An asparagine that follows two consecutive prolines marks the site on the target, a DUF2914 domain-containing protein from Desulfobacterales. The binder is a 121-residue nanobody, numbered sequentially rather than by an antibody scheme. All structures are computed, and every binding outcome is a prediction drawn from them, not a measurement.

Target sequence: MIVICALLCTGLLFIDPYKGNAQPPDVVLSHAVICESIQSYQPVNPAVVFSMARGEVFCFSHFDPVRIKTPIFHKWYKQDKLIFTMRLVLTPPNWSSFSRIQLRDADKGPWRVEIQDVDGNRLKTLRFSITD

Starting binder: EVQLVESGGGLVQPGGSLRLSCAASGRTGGIQATGWFRQAPGKGRELVASISWGSGSTYYPDSVEGRFTISRDNAKRMVYLQMNSLRAEDTAVYYCAARFPSYSGPQYWYWGQGTQVTVSS

Backbone model:
């Protein structure tokens, strides 16, 4: 196994690819959910199916560590169409925040929130659906 | 509501050391980070150290990097700032602060009363 890895054009046997060459990421997404509400600063009742009757749905994300001040984005899609983007500025040493939508009659069906960094990298996709 | 009480300030000579303490009480559940800010006369408050209550990751601005160390003791609900190699420019009121998750903004810190640190010959 180790000899095979050495022949894969790295030239550096048994070197951790993050040692000496890689910078740690500026932000690390540690937790993210779609949930029914936020209470006492925490997500409540995370799920992937939500009733229209609740009237709103939240996306919660926590980044730890956060090494520099930088934005991230919650991009909300309804049936694969971007509905809105929430820009959330993170500050060290960690950061939690959330965004939400108000549910309307036309909002039944599949949704997702993409969490993206400032460079447009997709850090997480949270899929859910709205039903009666 | 969270309550934060600082102690340990005082007068110290340049090059000296001082350890600040912060006791947290009241509503402490949900704290995401704690930190220390300082405010010199006529200036705004500036962050000098912070620590994540999850990962333990710390952050320091360049002005204090290598001289100040933040730590915490979860069992005692205490946060500490060890300040070494103190300089006259470190003279300020130092505030313990705690941050909770925020619905709408990056600047949601609760503050203590502050403790005076004076670095003087």
């Amino acid at each position: 196994m180790i000899v095979i890895c050495a022949l894969l054009c790295t030239g550096l046997l048994f070197i951790d690819p993050y040692k000496g060459n890689a910078q740690p990421p500026d932000v690390v997404l540690s937790h993210a959910v779609i949930c029914e509400s936020i209470q006492s600063y925490q997500p409540v009742n995370p799920a992937v199916v939500f009733s229209m009757a609740r009237g709103e749905v939240f996306c919660f994300s926590h980044f730890d560590p956060v090494r520099i001040k930088t934005p991230i984005f919650h991009k909300w899609y309804k049936q694969d169409k971007l509905i809105f983007t929430m820009r959330l500025v993170l500050t060290p040493p960690n950061w939690s925040s959330f965004s939400r939508i108000q549910l309307r009659d036309a909002d039944k069906g599949p949704w997702r929130v993409e969490i993206q960094d400032v460079d447009g990298n997709r850090l997480k996709t949270l899929r859910f659906s709205i039903t009666d | 509501e969270v309550q934060l009480v600082e102690s340990g300030g005082g007068l110290v000579q340049p090059g000296g050391s001082l350890r600040l303490s912060c006791a947290a009480s009241g509503r402490t559940g949900g704290i995401q980070a704690t930190g220390w800010f300082r405010q010199a006369p006529g200036k705004g408050r500036e962050l000098v150290a912070s620590i994540s209550w999850g990962s333990g990751s710390t952050y320091y601005p360049d002005s204090v990097e290598g001289r100040f160390t933040i730590s915490r003791d979860n069992a005692k609900r205490m946060v500490y700032l060890q300040m070494n190699s103190l300089r006259a420019e470190d003279t300020a009121v130092y505030y313990c602060a705690a941050r909770f998750p925020s619905y709408s903004g990056p600047q949601y810190w609760y503050w203590g009363q502050g403790t005076q640190v004076t670095v003087s010959s």

Initially, binder S52 and S55 in CDR2 hydrogen-bond to target D64, while binder Q32, S52 and R99 bond to the asparagine, N94. Binder A33, S50 and Y59 rest against the target's P92–P93 pair, and CDR3 meets its aromatic Y41, W95 and F98.

Versus the starting design, the S52P, G54K, S55D, F100Y variant is predicted to be the weaker binder. It has no reliable pose, so its contacts are unknown. Plausibly, proline removes the hydroxyl that S52 offers target D64 and N94, while D55 brings a like charge beside D64. The starting design remains the incumbent.

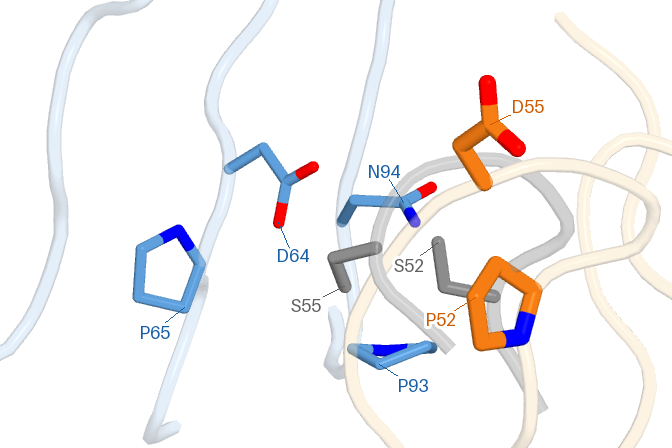
S52P and S55D near target D64, P65, P93 and N94, with old side chains gray, new ones orange and target residues blue. In every panel, a dashed line is a polar contact in that particular model; the text follows the consensus of the predictions, so the two can differ.

P101L with Q107H is predicted to render the binder far more potent. In CDR3, Q107 only grazes target W95, whereas H107 packs against Y41, W95 and S96 and hydrogen-bonds to the S96 backbone. Binder L101 keeps target Y41 but gives up S96, and binder Y103 leaves target F98. A polar ring seems suited to this aromatic patch, though neither replacement is tested alone. Both carry forward.

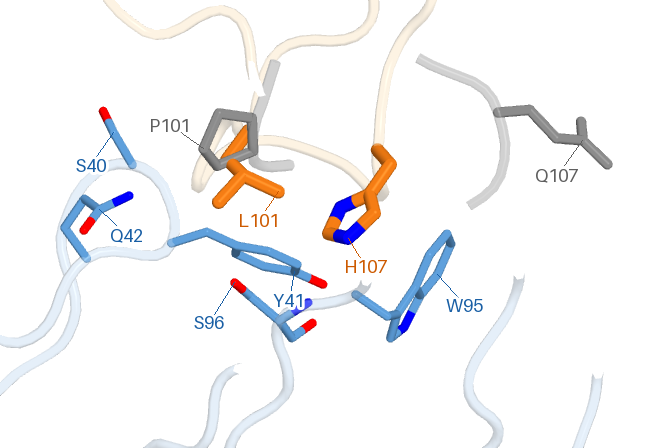
Q107H and P101L near target Y41, W95 and S96, with the old binder laid onto the new pose.

Introducing Q32G, G54Y and G105L is expected to lower binding. Binder G32 retains the backbone bond to target N94, Y54 hardly reaches D64, and L105 finds no lasting partner. Binder Y103 even regains target F98, so the contacts do not explain the decline. The incumbent stands.

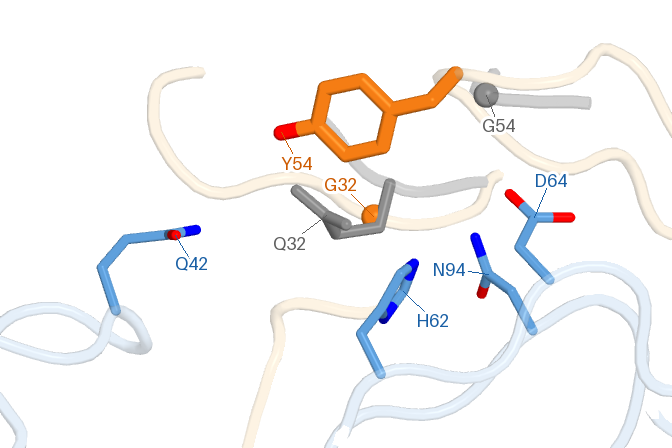
Q32G and G54Y near target Q42, H62, D64 and N94.

Adding L101F, Y103P, P106G and H107N should leave predicted binding about the same. Binder F101 trades target Y41 for I38, F60, S96, S97 and F98. Binder N107 keeps target W95 and the S96 backbone bond but stops packing against Y41 and S96, while P103 and G106 offer little contact. Gains and losses may cancel, and the incumbent is retained.

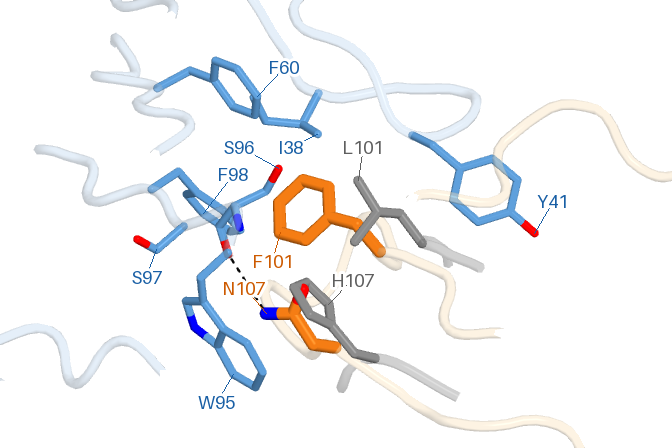
L101F and H107N near target I38, Y41, F60, W95, S96 and F98.

Against this target, the S52Y, G54Q, G105L, P106S variant is modelled as a far worse binder than the incumbent. It cannot be placed with confidence and is dropped. Of the replaced residues only S52 is closely engaged, and tyrosine is probably too large for its place among target D64, P93 and N94.

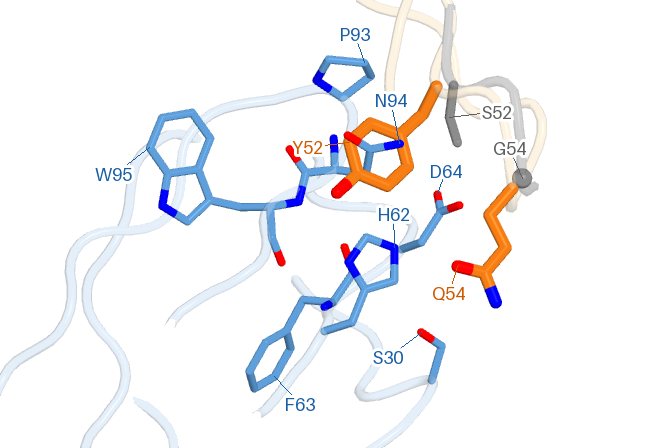
S52Y and G54Q laid onto the earlier pose, near target D64, P93 and N94.

For W53K, S55Y, Y59I and R99F, the predicted outcome is a large loss of affinity. No dependable pose emerges. In the incumbent, R99 bonds to target N94 and lies against W95, S55 bonds to D64, and Y59 covers P92. Phenylalanine cannot supply arginine's hydrogen bonds, although any of the replacements could contribute. None is kept.

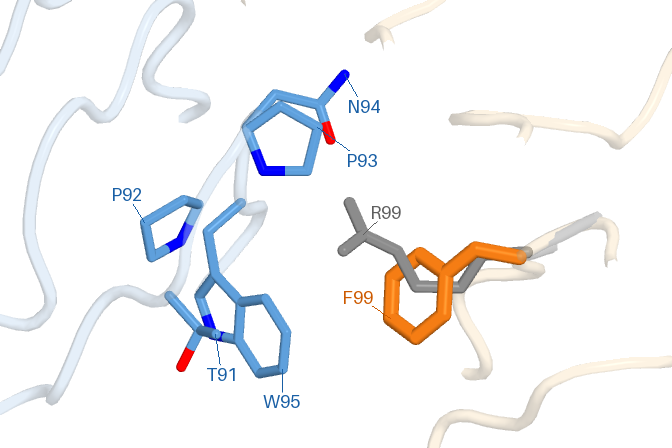
R99F laid onto the earlier pose, near target P92, P93, N94 and W95.

Versus the incumbent, the S52K, Y59E, S102Y, Y103L variant is computed to be much weaker. Its placement is uncertain, and it is set aside. Binder S102 and Y103 only skim target S40 and Y41, so the likelier causes lie in CDR2: a long lysine in the snug serine position, and a carboxylate replacing the ring on target P92.

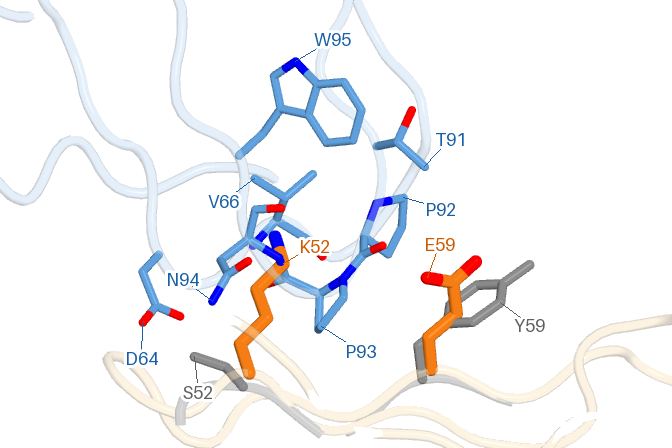
S52K and Y59E laid onto the earlier pose, near target D64, P92, P93 and N94.

I51L with Y59N is predicted to render the binder less potent. Binder position 51 remains marginal to target P93. N59 still meets target P92 and adds a bond to the R67 backbone, while binder L101 gains target Q42. These additions may not repay the loss of a broad aromatic face against proline, or L51 may disturb the loop. The incumbent stays.

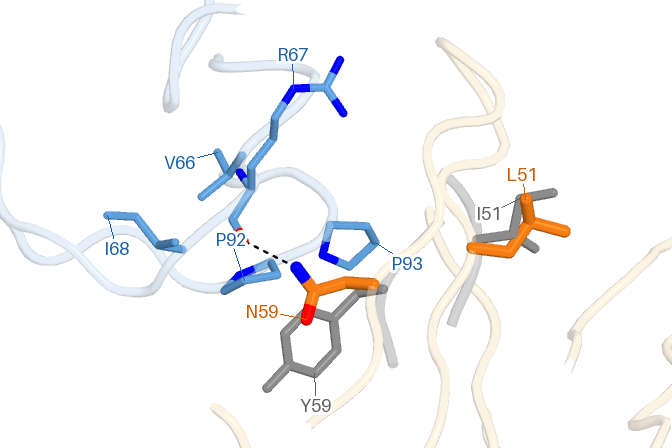
Y59N and I51L near target R67, P92 and P93.

Introducing G54K and Y103K lowers modelled binding. Binder K103 gains packing against target S40, but K54 scarcely contacts D64 despite their opposite charges, and binder S55 loses its backbone bond to D64. Glycine at 54 may permit the turn that presents S55. Neither lysine is retained.

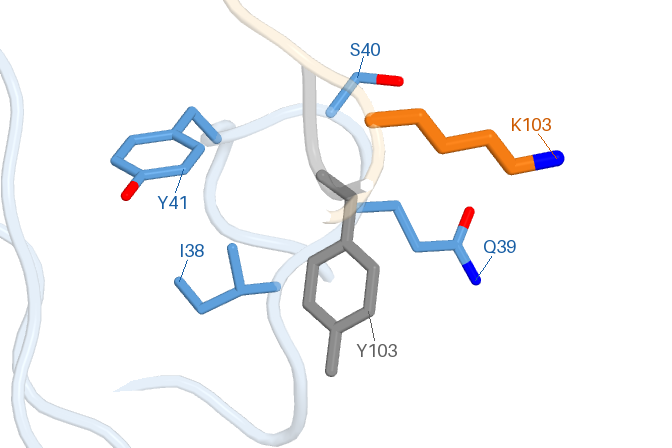
Y103K near target I38, Q39, S40 and Y41.

Adding S50I and P106M is expected to make binding weaker. Binder I50 sits against target P93 as serine does, and position 106 has no persistent contact before or after. The contacts leave this result unexplained, and the incumbent is unchanged.

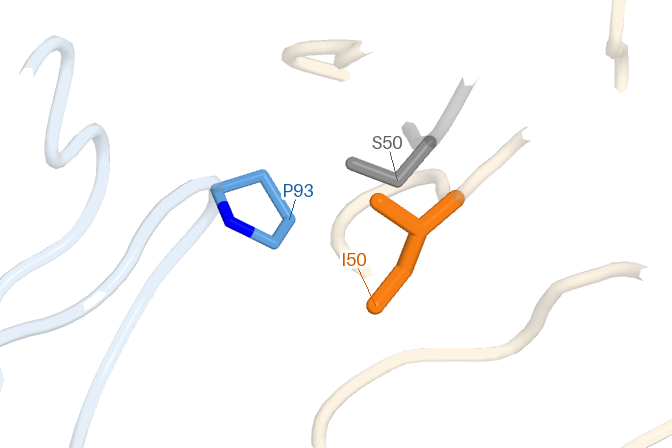
S50I beside target P93.

Against the target, the Q32E, F100R, S102G, Y103P variant is predicted to be a far better binder than the incumbent. In CDR1, E32 keeps the backbone bond to target N94 and adds packing and a hydrogen bond to S96, whose hydroxyl suits a carboxylate. Binder R100 lies against target Y41, where F100 by now has no stable contact, and L101 shifts from Y41 to target F60 and F98. G102 and P103 touch little but may reshape CDR3 to allow that shift. Credit cannot be divided, and all four carry forward.

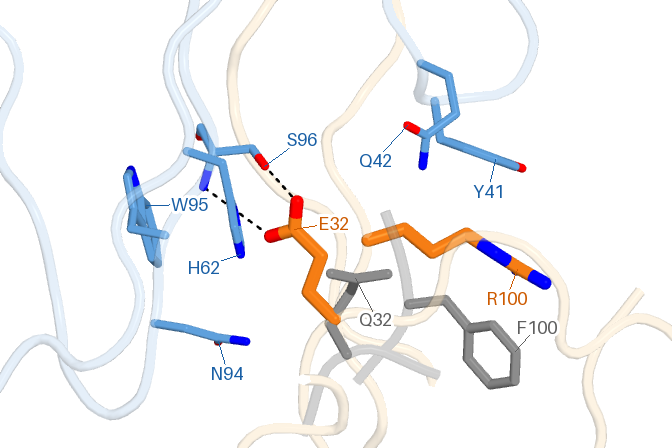
Q32E and F100R near target Y41, H62, N94 and S96.

For G29Y, I51Y, S55D and Y110R, the prediction is a steep loss of affinity. The variant has no trustworthy pose and is discarded. Binder G29, I51 and Y110 are peripheral to the interface, whereas S55 bonds to target D64. Repulsion between aspartates is again a plausible cause, though not an isolated one.

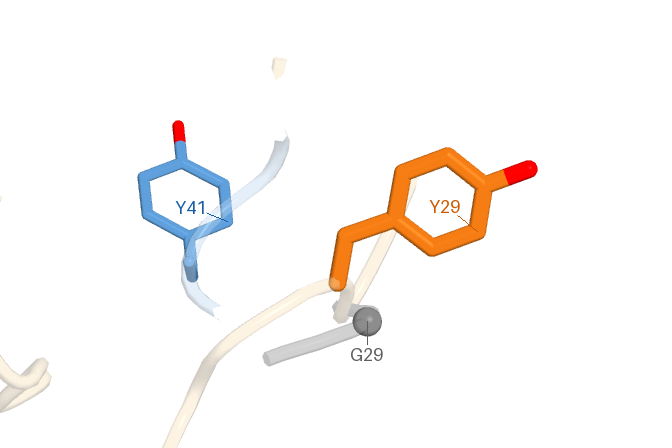
G29Y laid onto the earlier pose, beside target Y41.

Versus the incumbent, the Y59L, R100K, Y110F variant is predicted to bind far more weakly. Binder L59 still meets target P92, K100 still meets Y41, and F110 brushes Y41 as tyrosine does. The unchanged partners do not account for the drop, although flat aromatic and guanidinium groups may stack better on these rings. The incumbent holds.

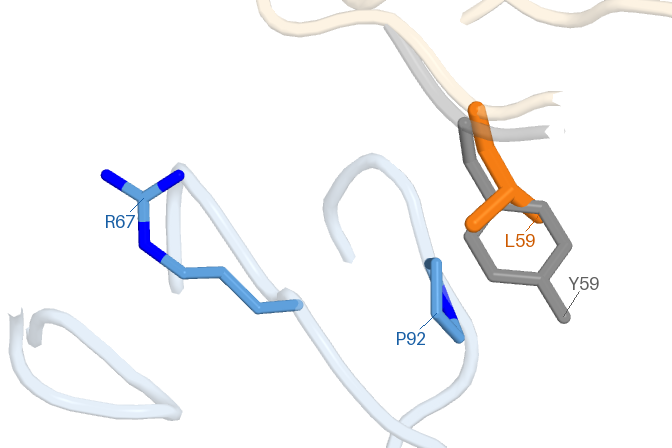
Y59L near target R67 and P92.

G29F, S104D and W109Y are expected to render the binder more potent. Where binder G29 only grazes target Y41, F29 packs against Q42, plausibly widening the CDR1 interface. D104 and Y109 have no consistent target partner, but binder P106 now settles on target W95 and S96 as H107 releases W95. Either change could underlie the gain, and all three replacements carry forward.

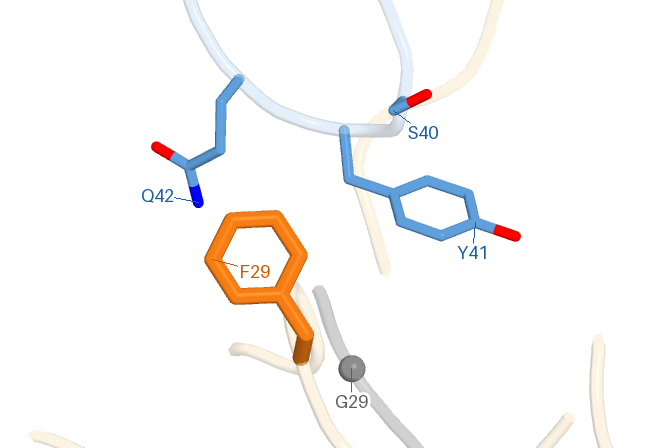
G29F near target S40, Y41 and Q42.

Introducing S50F, S55N and Y59F sharply lowers predicted binding. No pose is well defined. Phenylalanine at binder position 50 may crowd target P93, and N55 may fail to reproduce serine's bonds to D64. F59 keeps the ring and loses only a hydroxyl, but its separate effect is unknown. The variant is not adopted.

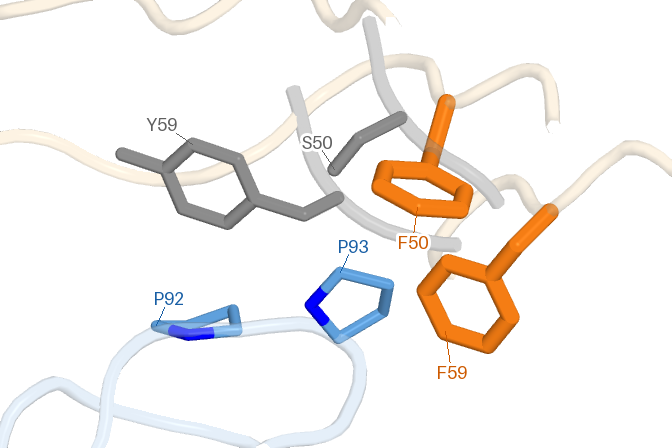
S50F and Y59F near target P92 and P93.

The best design overall carries G29F, Q32E, F100R, P101L, S102G, Y103P, S104D, Q107H and W109Y. It is predicted to bind far better than the start, with a confidently modelled interface.

Final binder: EVQLVESGGGLVQPGGSLRLSCAASGRTFGIEATGWFRQAPGKGRELVASISWGSGSTYYPDSVEGRFTISRDNAKRMVYLQMNSLRAEDTAVYYCAARRLGPDGPHYYYWGQGTQVTVSS

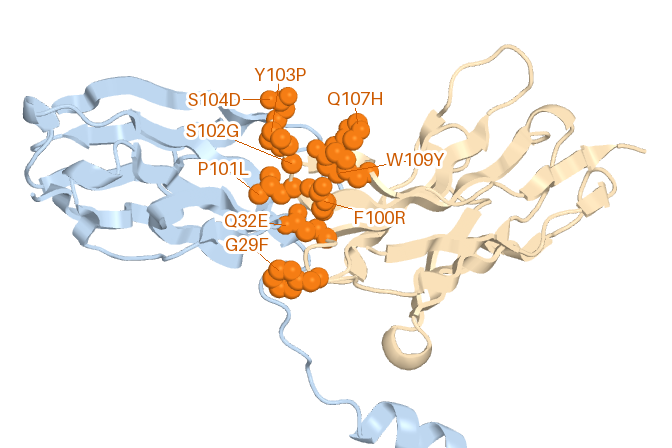
The final complex, with the target pale blue, the binder pale orange and side chains that differ from the start as orange spheres.

The predictions favor a binder that preserves its fit around target D64 and the P92–P93–N94 turn. That means small residues at binder 33 and 50 against P93, serines at 52 and 55 bonding to D64, glycine at 54, tyrosine at 59 over P92, and arginine at 99 bonding to N94 beside W95. Every variant that alters binder 50, 52, 54, 55, 59 or 99 fares worse in the models, always alongside other replacements, so added bulk or charge in CDR2 and loss of the Y59 ring or R99 are best avoided.

The predicted gains come from grouped replacements in CDR1 and CDR3. They favor phenylalanine at binder 29 against target Q42, glutamate at 32 against H62 and S96, a hydrophobic side chain at 101 on F60 and F98, and a loop that lays binder P106 on W95 and S96. Binder R100 and H107 each arrive with a large predicted gain, though neither is among the main contacts of the final model.